Researcher: The target is a Tir chaperone (CesT) family protein from Bilophila. Its site combines helices, a strand and neighbouring loops, and the binder is a nanobody, numbered sequentially rather than by an antibody scheme.

Target: MSLLQESVDALTAAAGWKKASPGADGVFRFRLEGDLDMEFFSPDGRTGILRADLGPLPAAEQDADDLLRKCASRMVAASRSRRTVLSVDEGRFSLHLVVPLAESVASMPGYAKDFLNDLAWWKRQVQGGGASAFSFFSGMQAWNMGR

Starting nanobody: EVQLVESGGGLVQPGGSLRLSCAASGRSIFLDRMAWYRQAPGKGRELVAGIEIDDETVYADSVKGRFTISRDNAKNTLYLQMNSLRPEDTAVYYCAARQLFRAATDDDPDALKIYWGQGTLVTVSS

The two are predicted to dock like this:
């Protein structure tokens, strides 16, 4: 069993979920509330990458430049550990966190929690809004809205 | 199998205090968004207080300053401290939990559903 699979098993066991399987490409994918997805994969079998896409840059070039300057400033000023990295790839914002798999199997739930907290914070910075990126309690009132 | 079990309800006089507990089993709650809801007779459920995985909190206007939501991840338990209770706080109080994410290959149609406890009755009366 790979270290990547063992790390995901530690996460799913802690969360009380069914065991997860990777896609054909070896990537574990998780659906987040709020139209976000999280990926977990390893390019080398020793290093894990948690990654989430935060959506496209604004179409207007000036708006994109303004947002990029704000994000760069905020990344420097962030008060948390800067273990997560915000980047832009092919016109889309991406957040990632490097997980050293050999050291981290038992700690994987903590890495996931830290990543999700930073993701919520960055979603607010990139997309705006005064509430958590995961607007959890508006959804809680709407238990009659289905899945 | 996830279960949420509320306790701490009872009869209390106006101005009194109660602390509700919600013990979770079947998973660790540290990745959950959790909340207290209440339902008075003949009314729908309404949000009382909620807590995010980063411990940010939200409160209904009617309870701000009187109620405090908290959790202890080590004990896998959510709390609601209710002070300065009023007759209009009389209701069945429910613990609710909802996860932020699920595996994309999970074919359960109820993934990310809200889990509810059975409720604990709070009665505020002379």

Modeller: The structures are predictions, and every change in binding is a computational model's assessment of them, not a measurement.

Researcher: What does V58G do in the binder's CDR2?

Modeller: It is predicted to be neutral, so the parent sequence stays. Valine rests against target F137, which glycine hardly reaches, suggesting that this contact is dispensable.

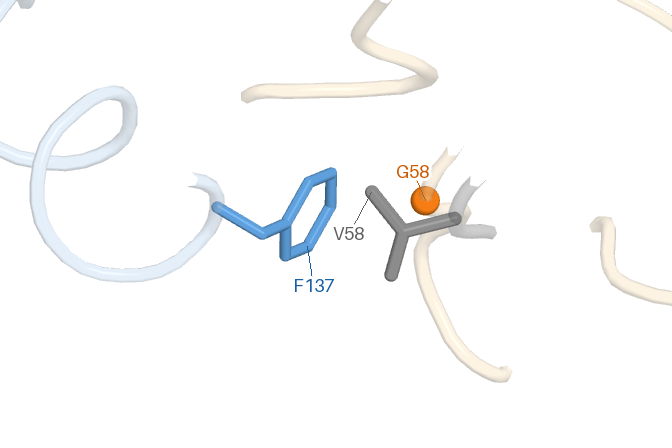
V58G beside target F137, with the old side chain gray, the new residue orange and the target blue. These views use one predicted model apiece and draw its polar contacts as dashes; the text counts only contacts that most of the models share.

Researcher: And I114E, in CDR3?

Modeller: The prediction is neutral, and the mutation is not kept. Isoleucine lies against target W143, whereas the charged glutamate finds no stable partner. New contacts, including binder R33 with target F137, may compensate.

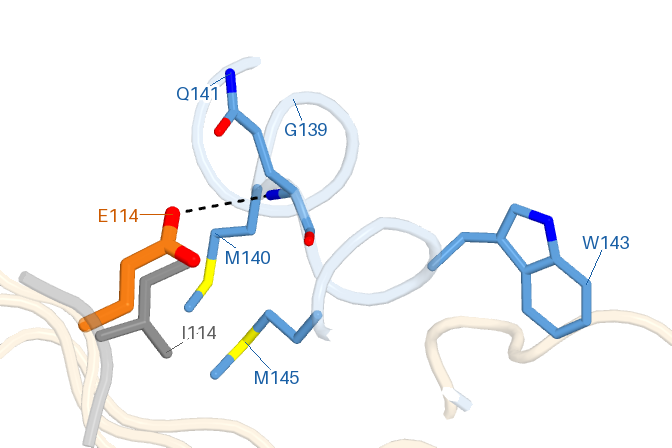
I114E with target M140, W143 and M145.

Researcher: What about F101V, in the same loop?

Modeller: That variant is superior by the score and becomes the parent sequence. Valine keeps phenylalanine's contacts with target W17, F30, L32 and L116, giving up L11 and M38. Binder L31 now reaches target W17, so a smaller hydrophobic residue may let neighbouring loops settle around this patch.

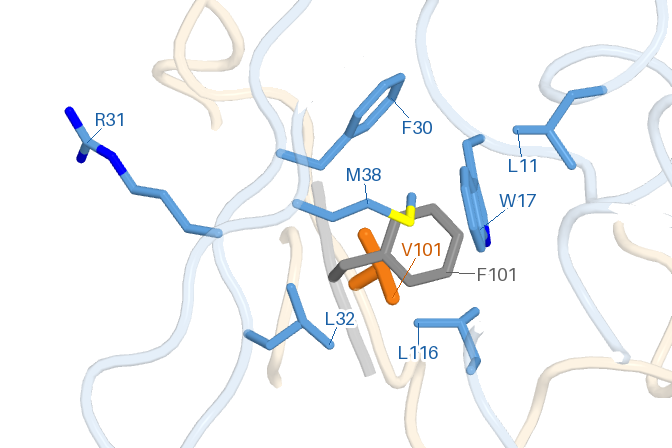
F101V among target L11, W17, F30, L32, M38 and L116.

Researcher: How does F30L in CDR1 fare with A104D and D106E in CDR3?

Modeller: They are predicted to be neutral and are dropped. Leucine retains target P109 but trades A14 and A15 for K113. Binder position 104 loses its backbone hydrogen bond to target R29, and 106 its salt bridge to target K18. New CDR1 hydrogen bonds may offset this.

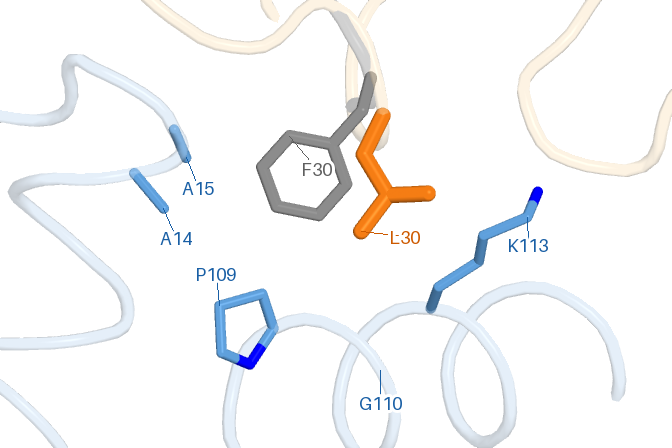
F30L near target A14, A15, P109 and K113.

Researcher: And F30N, D106N and D107Q together?

Modeller: That variant is far inferior by the score. In the parent sequence, binder F30 covers target A14, A15 and P109, while binder D106 pairs with target K18 and its neighbour D107 grazes the same lysine. Removing a hydrophobic ring and negative charges could both matter, but the variant has no reliable placement to inspect.

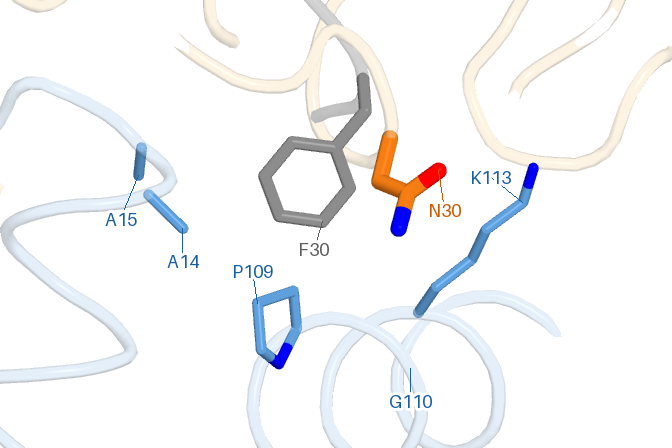
F30N with target A14, A15, P109 and K113.

Researcher: What follows from S28L in CDR1 with R102E and D106Y in CDR3?

Modeller: They are predicted to be strongly deleterious. In the parent sequence, binder S28 and R102 hydrogen-bond to the backbone of target A14 and R31, but this variant cannot be positioned confidently. Like the previous one, it removes the charge at 106, which the neutral variant containing D106E retains. That charge may matter, though no variant isolates it.

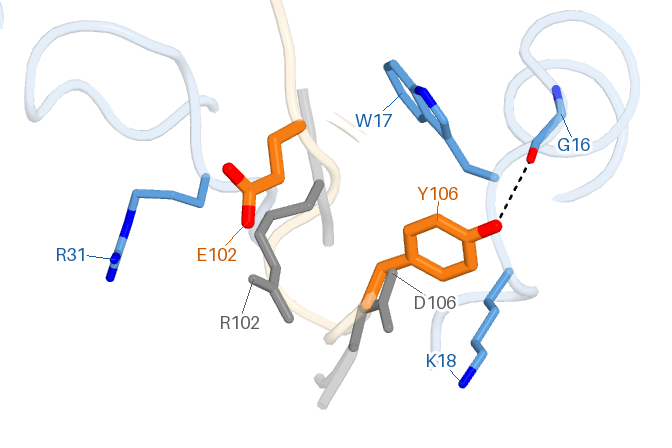
R102E and D106Y with target W17, K18 and R31.

Researcher: Suppose V58G is paired with L100A in CDR3.

Modeller: The pair is predicted to be beneficial, and both mutations enter the parent sequence. Glycine gives up target F137, while alanine, like leucine, only skims target R31, L32 and E33. The binder shifts, bringing framework Y37 onto target F137 and L47 onto target F134. As V58G alone is neutral in an earlier background, L100A or the combination may allow this repositioning.

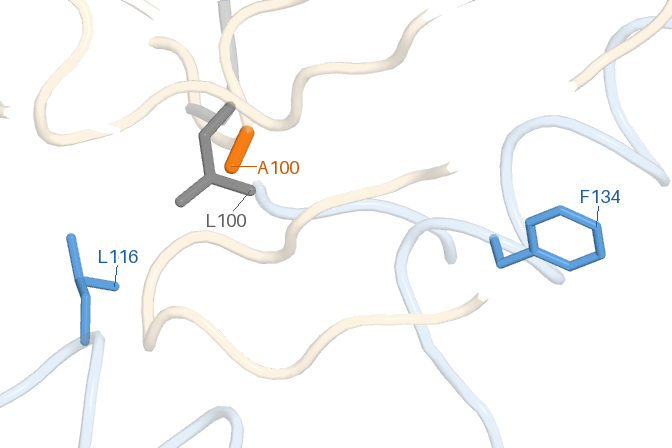
L100A with target L116 and F134.

Researcher: What does A103P do in CDR3?

Modeller: It comes out neutral by the score and is not adopted. Proline keeps alanine's contacts with target A20 and F30 and adds W17, so the ring seems to fit without offering a clear advantage.

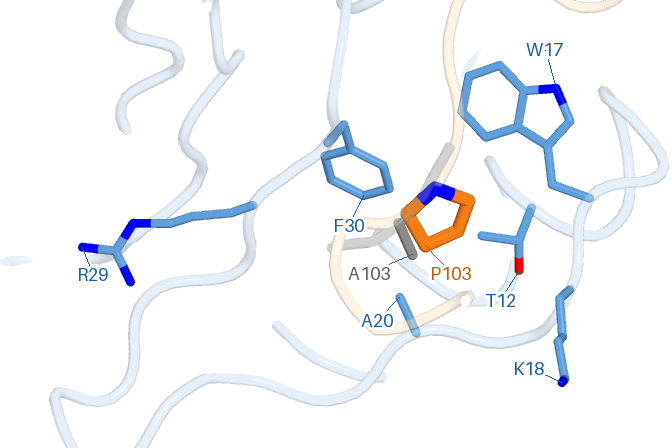
A103P near target W17, A20 and F30.

Researcher: How about I53P in CDR2 with R102A?

Modeller: The pair is predicted to be strongly deleterious. Binder I53 lies against target L116 and makes a backbone hydrogen bond to target K113, whereas proline only brushes K113 and N117. The binder moves, and the backbone bond from position 102 switches from target R31 to E33. Either mutation could be responsible.

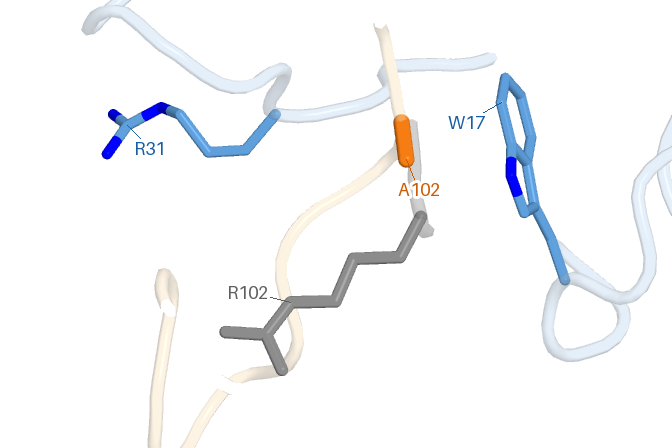
R102A beside target W17 and R31.

Researcher: What about M34V in CDR1 with R98M and R102Y in CDR3?

Modeller: Together they are predicted to be neutral, leaving the parent sequence unchanged. Binder position 34 stays marginal, and 98 moves from target F136 to F137. Tyrosine at 102 preserves the bond to target R31, which uses backbone atoms and so need not depend on arginine.

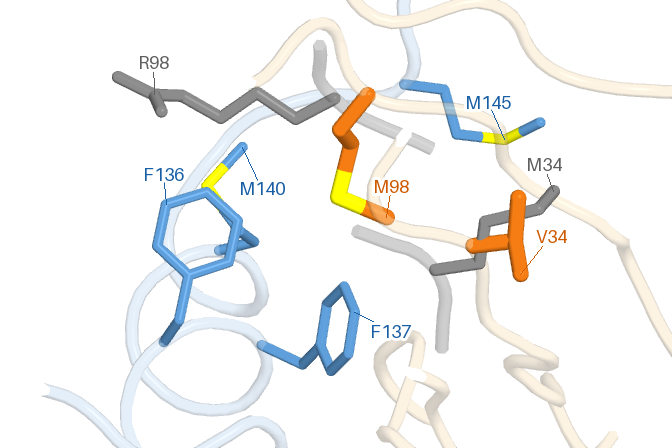
R98M and M34V near target F136, F137 and M140.

Researcher: And I53P with A103P?

Modeller: This variant is inferior by the score and is not carried forward. Binder P103 again adds target W17, while P53 keeps the backbone bond to target K113 but loses L116. As the binder shifts, its Y37 leaves target F137 for W143, and its E56 loses target R124. Since A103P alone is neutral, I53P is the likely cause, perhaps through lost hydrophobic packing or a constrained loop.

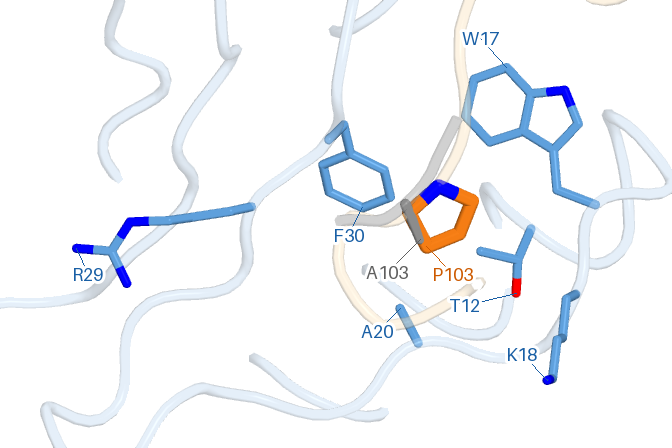
A103P with target W17, A20 and F30.

Researcher: How does Y59W in CDR2 fare with R102Y?

Modeller: The score ranks it inferior. Either aromatic residue at 59 scarcely meets target F134, and binder Y102 keeps the backbone bond while also leaning on target R31. Those contacts do not explain the decline, although the binder loses packing elsewhere, on target A20, S21 and A133.

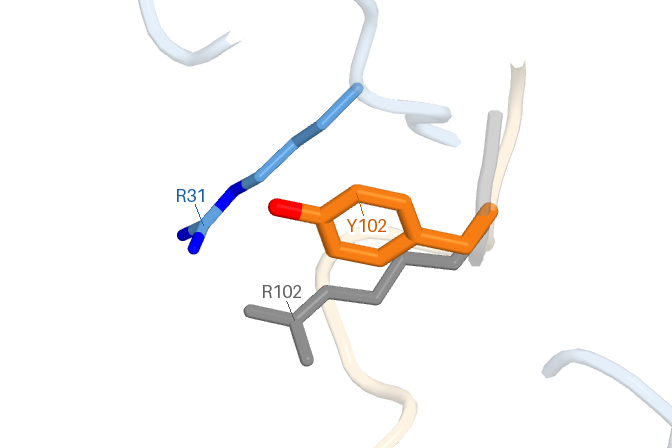
R102Y beside target R31.

Researcher: What happens with L31Y in CDR1, plus R98K and A103P?

Modeller: They are predicted to be beneficial, and all join the parent sequence. Tyrosine keeps leucine's contacts with target W17, K113 and L116, adds L11 and A15, and hydrogen-bonds to the backbone of P109. A ring with a polar tip plausibly suits this hydrophobic patch and its exposed backbone. Binder K98 spans target F136 and F137, and P103 adds target W17. The tyrosine is an appealing explanation, but its contribution is not isolated.

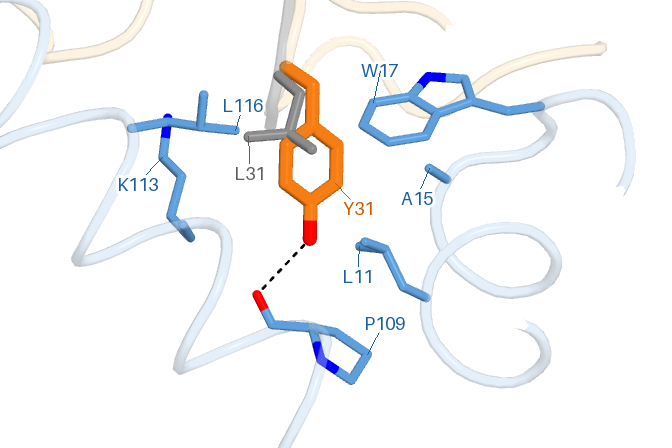
L31Y among target L11, A15, W17, P109, K113 and L116.

Researcher: And G50Y, in CDR2?

Modeller: It is neutral by the score and is not retained. Glycine lies at the edge of target A133 and F134, whereas tyrosine reaches G139, M140 and W143. The binder shifts, and its R33 leaves target A133, F136 and F137 for W143, so the added bulk appears to exchange one set of contacts for another.

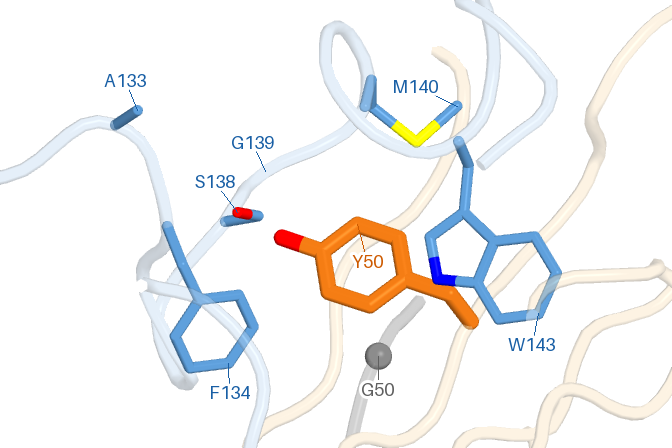
G50Y with target A133, F134, G139, M140 and W143.

Researcher: What about R27W in CDR1 with A104E and T105L in CDR3?

Modeller: That combination is predicted to be strongly deleterious. Binder R27 rests on target W17, but tryptophan only grazes A15. Glutamate at 104 keeps the backbone bond to target R29 without alanine's packing, and leucine loses threonine's contact with target S21. These replacements may fit poorly, though their effects cannot be separated.

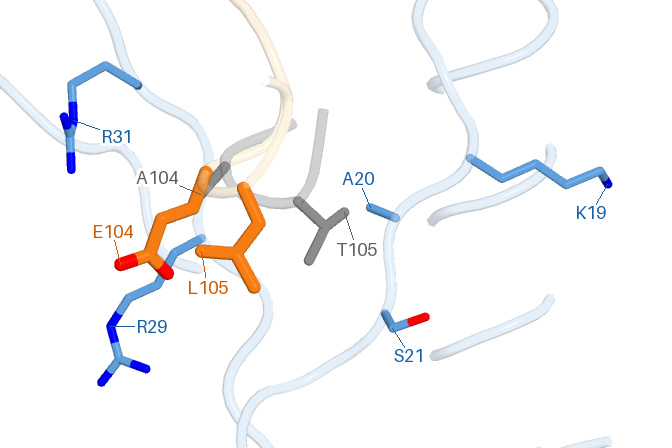
A104E and T105L near target A20, S21, R29 and R31.

Researcher: Which variant is best overall?

Modeller: The one carrying L31Y, V58G, R98K, L100A, F101V and A103P. It is far superior to the start by the score, and its interface is predicted with confidence.

Its sequence is: EVQLVESGGGLVQPGGSLRLSCAASGRSIFYDRMAWYRQAPGKGRELVAGIEIDDETGYADSVKGRFTISRDNAKNTLYLQMNSLRPEDTAVYYCAAKQAVRPATDDDPDALKIYWGQGTLVTVSS

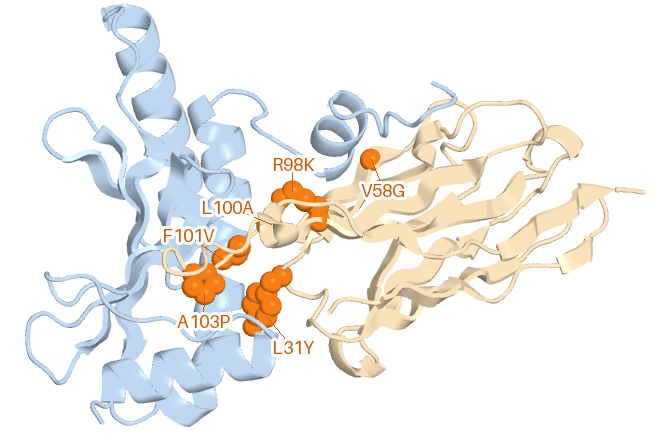
The final complex, with the target pale blue, the binder pale orange and side chains that differ from the start as orange spheres.

Researcher: What does this target want from a binder?

Modeller: The predictions favor hydrophobic coverage around target W17 and L116, supplied by binder Y31, I53, V101 and P103. At 101, compact valine is preferred to phenylalanine. Tyrosine at 31, lysine at 98 and small residues at 58 and 100 are favored as parts of combinations.

In the modelled interface, the binder backbone at 102 and 104 pairs with the target strand at R31 and R29. Binder R33, Y37, L47 and K98 lay aromatic or long side chains over target F134, F136 and F137. Salt bridges join binder R33, D54 and D106 to target E33, R124 and K18, respectively.

The predictions argue against proline at 53 and, less certainly, against removing the negative charge at 106, pairing Y59W with R102Y, or enlarging 27, 104 and 105 together. Extra contacts alone do not ensure better predicted binding.